The site on the plasmid stabilization system protein from Planctomycetota posed a mixed chemical problem: its mostly helical surface placed aromatic and aliphatic side chains among acidic ones, so a binder had to cover nonpolar patches while leaving nearby charges paired or solvated. The binder was an antibody Fv. All structures and outcomes described here came from computational prediction, and none was measured experimentally.

Target sequence: MDYKLIWSPDALTDIEAIGDYISRDSAFYAESTVLKIYESPQSLVNFPKQGRVIPEIGNQNIRELFVFQYRIIYEIKCDEIHILTVIHGKRLLERDQI

Starting design: VH: QVQLQESGPGLVKPSETLSLTCSVSGASKHDPNLIWIRQPAGKGLEWIGRFLVINLIKYNPSLRSRVTMSVDTSKNQFSLKLTSVTAADTAVYYCARYVYDEDEGELSDYWGQGTLVTVSS VL: DIQMTQSPATLSASVGDRVSITCRASQSIKDNIAWYQQKPGKAPKLLIYKASDLQSGVPSRFSGSGSGSEFTLTISSLQPDDFAIYYCQQFSPTGDTFGQGTKVEIK

Predicted structure:
Amino acid sequence: MDYKLIWSPDALTDIEAIGDYISRDSAFYAESTVLKIYESPQSLVNFPKQGRVIPEIGNQNIRELFVFQYRIIYEIKCDEIHILTVIHGKRLLERDQI
Amino acid sequence: QVQLQESGPGLVKPSETLSLTCSVSGASKHDPNLIWIRQPAGKGLEWIGRFLVINLIKYNPSLRSRVTMSVDTSKNQFSLKLTSVTAADTAVYYCARYVYDEDEGELSDYWGQGTLVTVSS
Amino acid sequence: DIQMTQSPATLSASVGDRVSITCRASQSIKDNIAWYQQKPGKAPKLLIYKASDLQSGVPSRFSGSGSGSEFTLTISSLQPDDFAIYYCQQFSPTGDTFGQGTKVEIK
Repeated sequence: MDYKLIWSPDALTDIEAIGDYISRDSAFYAESTVLKIYESPQSLVNFPKQGRVIPEIGNQNIRELFVFQYRIIYEIKCDEIHILTVIHGKRLLERDQI
Repeated sequence: QVQLQESGPGLVKPSETLSLTCSVSGASKHDPNLIWIRQPAGKGLEWIGRFLVINLIKYNPSLRSRVTMSVDTSKNQFSLKLTSVTAADTAVYYCARYVYDEDEGELSDYWGQGTLVTVSS
Repeated sequence: DIQMTQSPATLSASVGDRVSITCRASQSIKDNIAWYQQKPGKAPKLLIYKASDLQSGVPSRFSGSGSGSEFTLTISSLQPDDFAIYYCQQFSPTGDTFGQGTKVEIK
């Protein structure tokens, strides 16, 4: 099955904020990091269940990938994969972010 | 070899919309990295806008109300539109790309040759 | 918005001279600065990034120094190919602004 990858506005805002934070220290590393975060979920179009089910949510369709210290939170909806938010790995996921 | 090429009409009438395309070859169609820069004759360089990723663009605040940037990923083509142009928008327009290799700690830059756009009645 | 103030605007020098060009940022940018060379009718060419890292293929007579808000591009022994306009560029969350440029011309 060919899935379609969809980035939510909130998730795009999250990676912009991550890039802005890193860029105060290293602009070129920030750009590379943002790109790696943006590209890494592309594998989900072939392997939608690759990410770990998030234990605190308990929904088989809401999963996470780790890239560096960040959690990419996504949802499998029919033939679509929705990137919901990107948060720091030590940060608790809040229900209003999904 | 990564190559960038600007294209578009060289002459635009005042109050109309300037439209340019940057075609990228020798690079992934999934790499969204591109910046538009302009240079009026005998003057310095001015950034216009930069893609962070395909759907996330930072615009120069002085141009934000008039500028729109977009990408056609299937053609690896990046577009710039600037509305309501005046003679002050006459410049050479460049597209550029920076590629940072974090393993080597190296930055590479790629520029188009530039295209002159003249705003004249 | 971070301004880059570049000086001098024009620098007259002879082959073999040591020349220096400065850029001052209106706020600290750490080492998030690049230097470019531009010749007439050509696109800019990257020389230095991260304040002091030399781009591959750029002659070792080019060097960069500084951190925070004050930066210098130095050409240790000016060559005929070095007569050009030089720009600094900062990279920040608010934008990618350039200095005004320094024309290095033959005395």

Binder residues are marked HC (heavy chain) or LC (light chain), and unmarked residues belong to the target. Numbering is sequential along each chain. Initially, HC Y100, HC L107 and LC F91 gathered around target F28, while HC P32 lay against L35 and HC V53 against I15 and Y38. Salt bridges joined HC K58 to D20 and LC K30 to D25. Each variant was made from, and compared with, the best design so far.

Variant 1, HC D31→R + HC N33→D, came out about level in the prediction. The arginine only grazed target L35 and E39. HC N33 had hydrogen-bonded to E31, whereas the aspartate put a like charge beside it and rested on L35. Added packing elsewhere may have offset that repulsion. The starting design was retained.

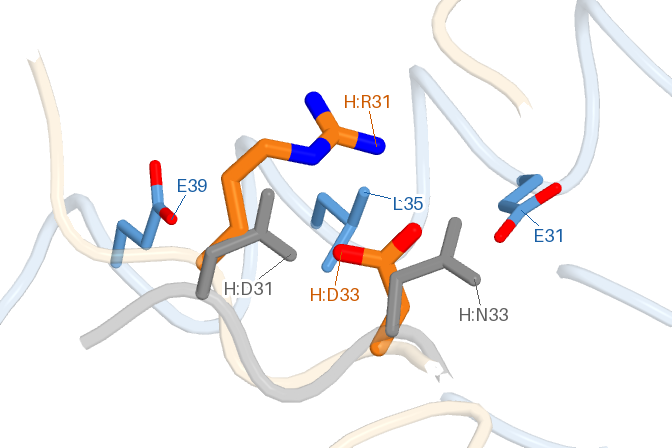
HC N33→D and HC D31→R, with old side chains in gray, new ones in orange and target E31, L35 and E39 in blue. Throughout, dashed lines are the polar contacts of just the one model drawn; the text counts only contacts that most of the models share.

Variant 2, HC L107→M + LC K30→Y + LC D31→A + LC K50→I, fell far behind in the prediction. It could not be placed reliably on the target, leaving its contacts unknown. Removing the lysine paired with D25, or altering the leucine against F28, may have contributed.

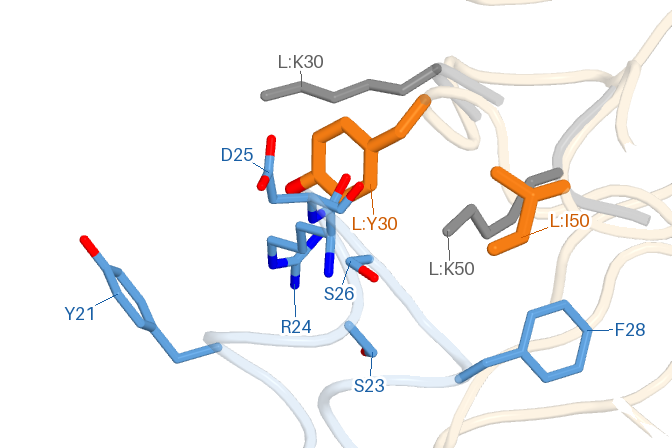
LC K30→Y and LC K50→I, overlaid on the earlier design's pose, near target R24, D25 and F28.

With variant 3, HC D31→Y + LC Y49→V + LC F91→Y, the modelled interaction got much weaker, and no dependable complex emerged. Only LC F91 among the replaced residues had made steady contact, with A27 and F28. An added hydroxyl might have fitted poorly there, but it was not tested alone.

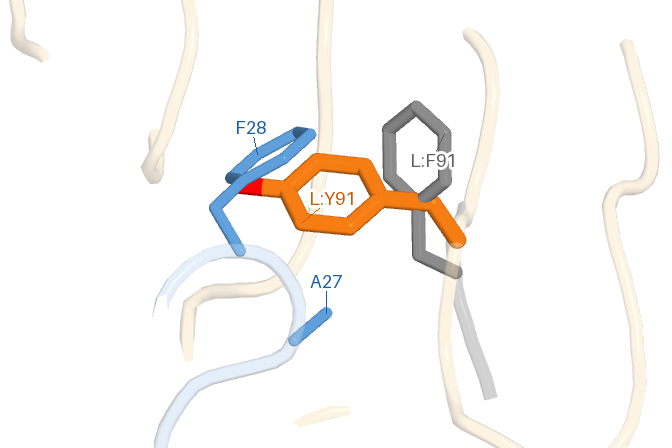
LC F91→Y, superimposed on the earlier design's pose, beside target A27 and F28.

Variant 4, HC Y100→W + HC L107→I + LC P93→T, came out far behind in the prediction, with its position on the target uncertain. Both original HC residues had touched F28, and the proline had lain against D20. A larger ring and a differently branched neighbor could have disturbed the fit around F28.

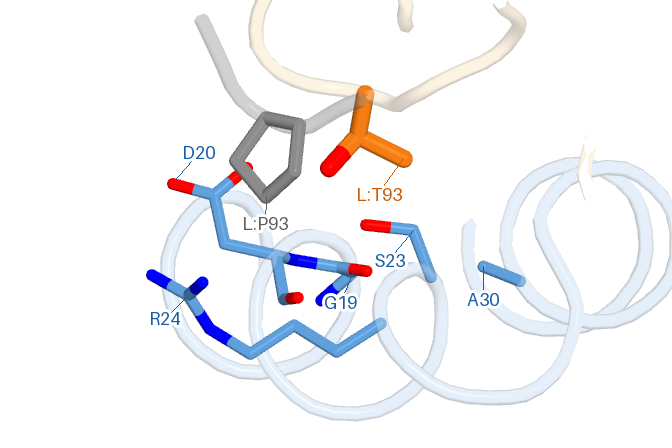
LC P93→T, laid onto the earlier design's pose, with target G19, D20 and S23.

Variant 5, HC E102→A + HC G105→E + LC Q55→Y, came out ahead in the prediction and was carried forward. The alanine kept the glutamate's contact with Y29 but lost its hydrogen bond to S32. Neither of the other positions touched the target steadily, before or after. Elsewhere, HC H30 reached E39, and HC Y98 met F28 and E31. Moving a negative charge along the third HC loop may have helped it settle, although the local contacts did not explain the gain.

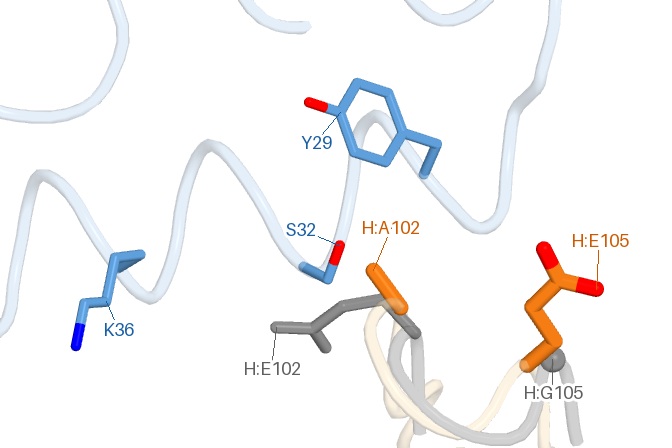
HC E102→A and HC G105→E with target Y29, S32 and K36.

In variant 6, HC N55→Q + LC N32→Y + LC Y49→L, the modelled interaction became far weaker, and no reliable arrangement was found. LC N32 had hydrogen-bonded to the backbone of S23 and A27, a close approach that tyrosine might not reproduce. The contacts of HC N55 with L12 and LC Y49 with F28 were also at stake.

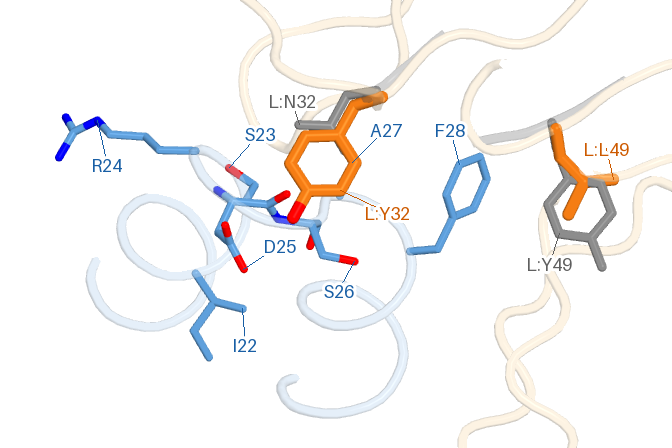
LC N32→Y and LC Y49→L, overlaid on the earlier design's pose, along target I22 to F28.

Variant 7, HC N33→L + HC A102→S + LC N32→L + LC K50→L, ended far behind in the prediction, without a trustworthy placement. Leucine side chains cannot form the hydrogen bonds that HC N33 had made to E31 and LC N32 to the target backbone, which may account for part of the loss.

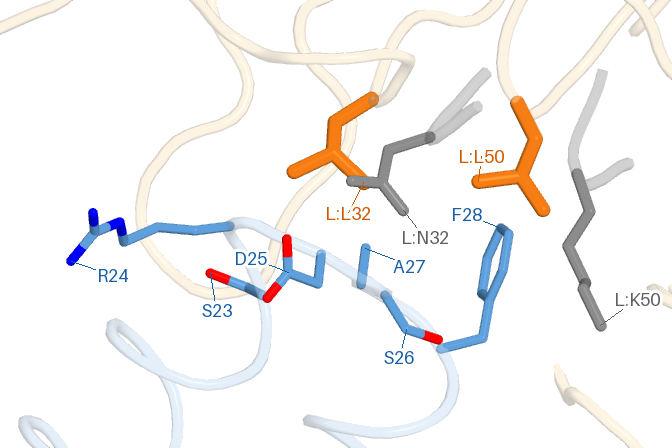
LC N32→L and LC K50→L beside target S23 to F28.

Variant 8, HC P32→A + HC L107→K, weakened the modelled interaction. The new residues still touched L35 and F28, respectively, but HC Y98 left F28 and contacts in the second HC loop shifted. A charged lysine was plausibly a poorer neighbor than leucine for that ring, though losing proline's rigidity could also have mattered.

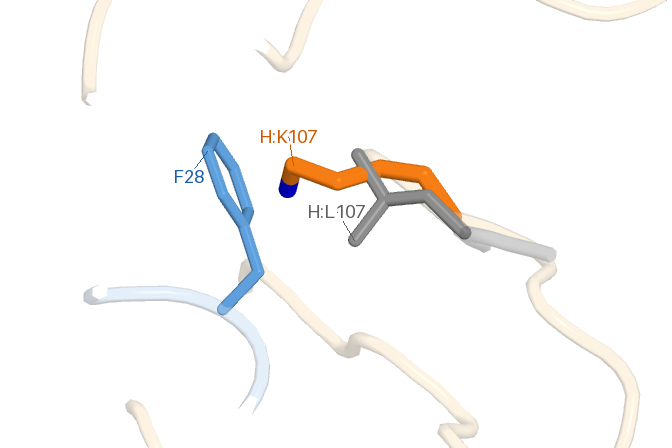
HC L107→K next to target F28.

Variant 9, HC I54→P + HC V99→R + LC N32→D + LC P93→L, strengthened the modelled interaction and became the best design so far. Where valine had only brushed E31, HC R99 lay along L35 and formed a salt bridge with E39, matching its hydrocarbon stem and charged tip to the mixed surface. HC P54 settled against L12 and Y38, where isoleucine had made little contact. LC L93 exchanged D20 for G19, A30 and E31, and LC D32 kept the hydrogen bond to the A27 backbone but not that to S23. The broader coverage probably helped, but no replacement could be credited individually.

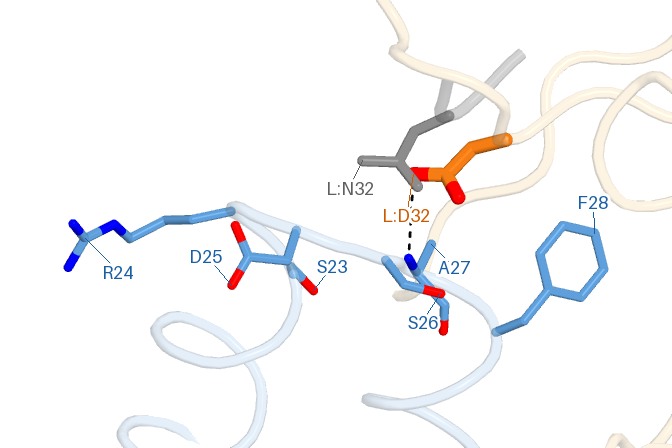
LC N32→D with target S23 to F28.

Variant 10, HC N55→S + HC Y100→R, dropped far behind in the prediction. The tyrosine had packed against F28 and Y29 while its backbone hydrogen-bonded to E31 and S32. Arginine touched F28 and S32 but lost Y29 and those bonds, and the shorter serine hardly reached L12. A ring at HC 100 may have helped seat the loop on the helix.

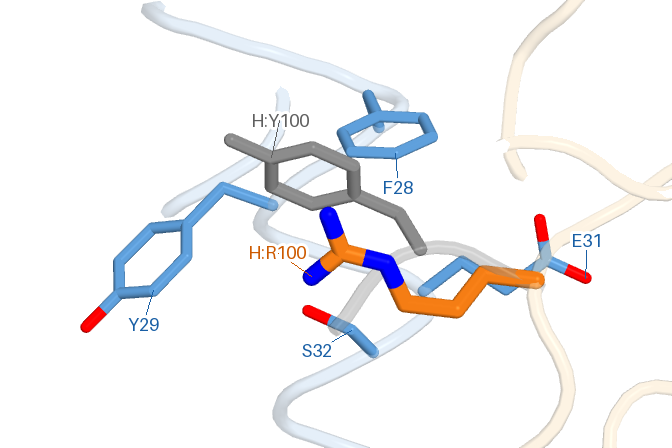
HC Y100→R among target F28, Y29, E31 and S32.

For variant 11, HC L52→G + LC K30→R + LC D32→S + LC F91→L, the modelled interaction was much weaker. Glycine gave up the leucine's packing on V34 and L35, and LC L91 retained F28 but not A27 or E31. The arginine and serine hydrogen-bonded to the target backbone, yet packed less widely than their predecessors. Thinner packing offered a likely explanation, along with a lost salt bridge from HC R50 to E31.

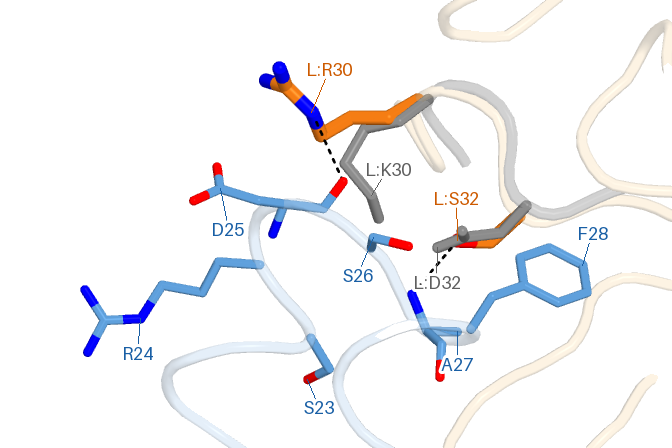
LC D32→S and LC K30→R along target S23 to F28.

Variant 12, HC Y100→V + LC S92→V, came out far behind in the prediction. LC 92 remained marginal to the interface, whereas HC V100, like arginine before it, lost Y29 and the backbone hydrogen bonds. HC A102 also lost its backbone bond to S32, and HC L107 left F28, suggesting that the ring had supported the surrounding loop.

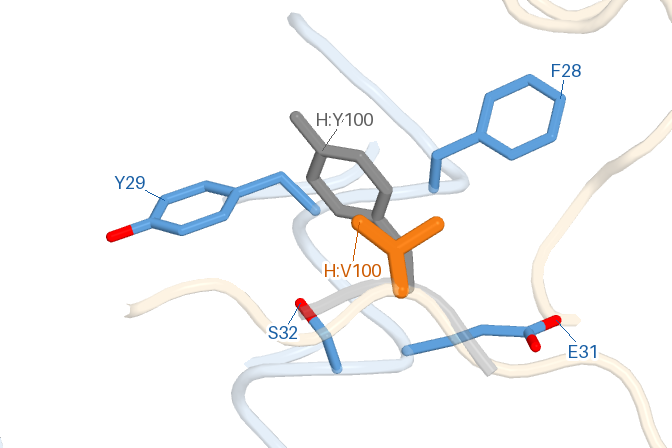
HC Y100→V with target F28, Y29, E31 and S32.

With variant 13, HC K58→Y + HC Y100→F, the modelled interaction got stronger, and both replacements were kept. Phenylalanine preserved the packing on F28 and Y29 and the backbone bonds, so the hydroxyl appeared dispensable. HC Y58 hydrogen-bonded to E16, where the lysine had by then lacked a steady partner, and HC E105 gained a hydrogen bond to Y29. Either replacement, or both, could have produced the gain.

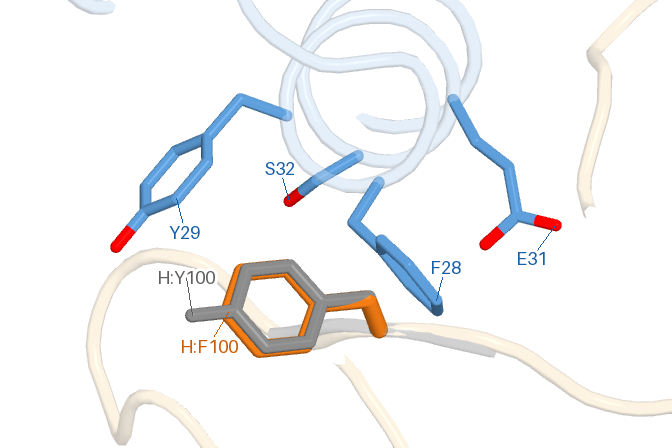
HC Y100→F beside target F28, Y29, E31 and S32.

Variant 14, HC L52→F + HC L56→T + HC R99→Y + LC S92→K, fell far behind in the prediction. Tyrosine kept the contact with L35 but forfeited the salt bridge to E39. HC F52 held V34 while trading L35 for E31, threonine scarcely reached E16, and the lysine stayed peripheral. HC F100 also lost its backbone bond to E31, so both lost charge pairing and a disturbed fit may have contributed.

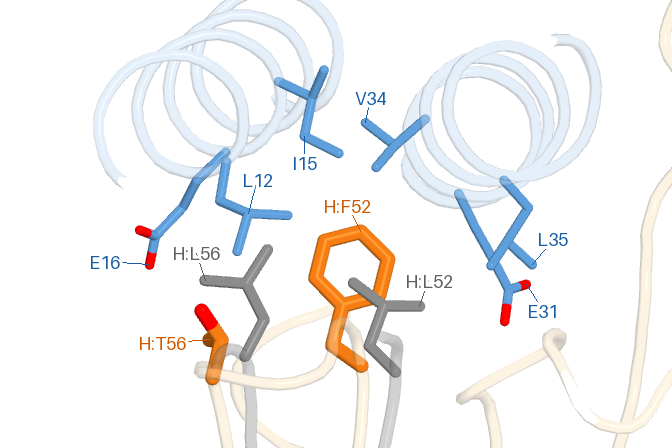
HC L52→F and HC L56→T near target E16, E31, V34 and L35.

Variant 15, HC P32→L + LC I33→L, left the modelled interaction essentially unchanged and was not adopted. HC L32 added L35 and E39 to the proline's contact with Y38, while LC 33 still only skimmed F28. The extra packing brought no predicted benefit, for reasons the contacts did not reveal.

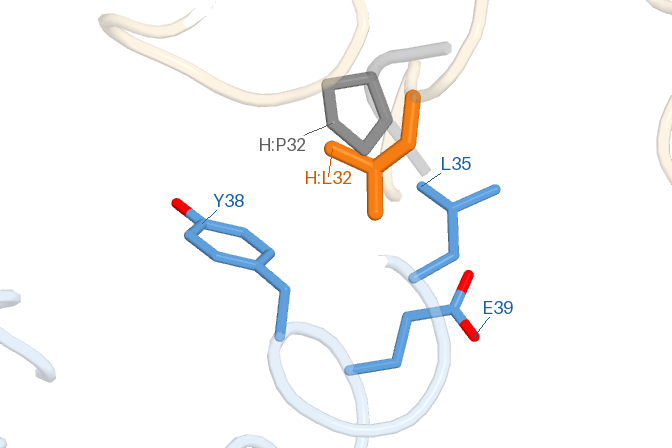
HC P32→L with target L35, Y38 and E39.

Variant 16, HC L56→F + LC F91→N, was roughly even with the best design so far in the prediction and was set aside. HC F56 reached L12 as well as E16, while LC N91 kept F28 but released A27 and E31. The changes may have cancelled, or each may have mattered little; a ring at LC 91 was not required in this combination.

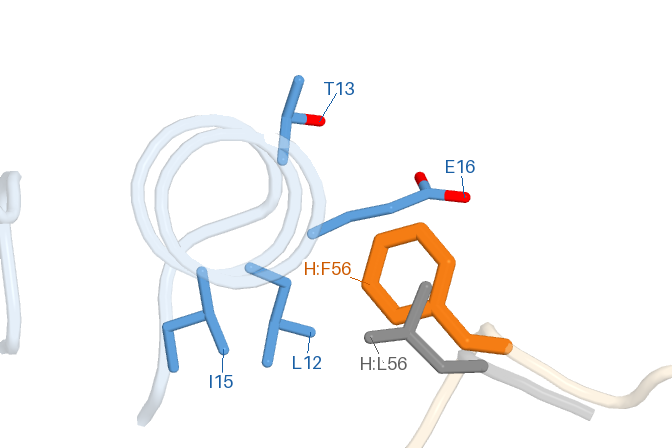
HC L56→F near target L12, T13, I15 and E16.

Variant 17, HC R50→Y + HC N55→S + HC L56→I + HC Y98→F, made no clear difference to the prediction and was not kept. The salt bridge from HC 50 to E31 disappeared, and serine largely withdrew from L12, which isoleucine picked up alongside E16. HC 98 remained at the fringe of E31. That salt bridge thus seemed dispensable here, pointing toward the other changes in variant 11. Likewise, tolerance of HC S55 pointed toward HC R100 in variant 10.

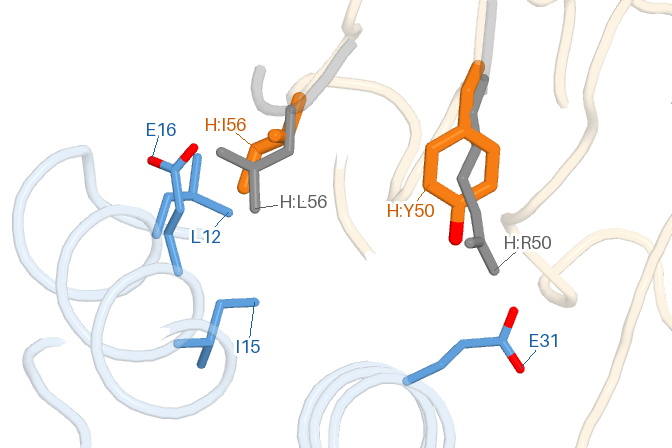
HC L56→I and HC R50→Y with target L12, I15, E16 and E31.

Variant 18, HC L56→K + HC R99→F, came out behind in the prediction. Lysine turned the leucine's contact with E16 into a salt bridge, while phenylalanine stayed on L35 but could not pair with E39. As in variant 14, an aromatic ring seemed an incomplete substitute for HC R99, although HC L52 also left L35 and HC N55 left L12.

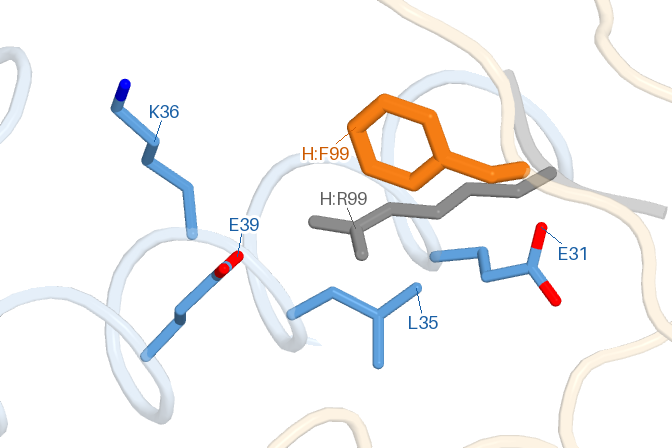
HC R99→F among target E31, L35, K36 and E39.

The best design overall was variant 13, which came out far ahead of the start in the prediction and had a confidently modelled interface. It combined HC I54→P + HC K58→Y + HC V99→R + HC Y100→F + HC E102→A + HC G105→E + LC N32→D + LC Q55→Y + LC P93→L.

Final design: VH: QVQLQESGPGLVKPSETLSLTCSVSGASKHDPNLIWIRQPAGKGLEWIGRFLVPNLIYYNPSLRSRVTMSVDTSKNQFSLKLTSVTAADTAVYYCARYRFDADEEELSDYWGQGTLVTVSS VL: DIQMTQSPATLSASVGDRVSITCRASQSIKDDIAWYQQKPGKAPKLLIYKASDLYSGVPSRFSGSGSGSEFTLTISSLQPDDFAIYYCQQFSLTGDTFGQGTKVEIK

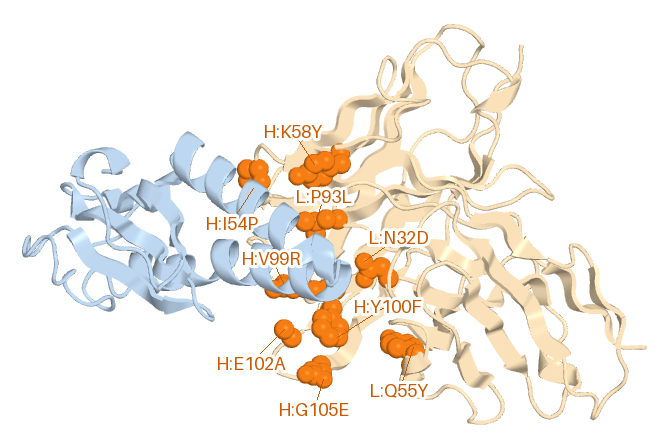
The whole final complex, with the target in pale blue, the binder in pale orange and side chains that differ from the start as orange spheres.

Taken together, the predictions favored a binder that enclosed target F28 and Y29, with the caveat that every preference was inferred from combined replacements. The center of that interface was phenylalanine or tyrosine at HC 100, its backbone bonded to E31 and S32, supported by leucine at HC 107 and a small residue at HC 102. Nonpolar side chains at HC 52, HC 54 and LC 93 covered the neighboring helical surface. The acidic residues were met by arginine at HC 99, which served both L35 and E39, and by a hydrogen-bonding tyrosine at HC 58, opposite E16. At LC 32, asparagine or aspartate suited the close approach to the A27 backbone.

The predictions disfavored combinations that removed the ring at HC 100 or enlarged it to tryptophan, exchanged HC R99 for an aromatic residue, replaced the leucines at HC 52 or HC 107, or put a bulky side chain at LC 32. HC 50, HC 56 and LC 91 tolerated some alternatives. An extra contact or salt bridge was not enough in itself: the favored designs kept the packing and backbone hydrogen bonds around F28 intact while pairing with the acids beside it.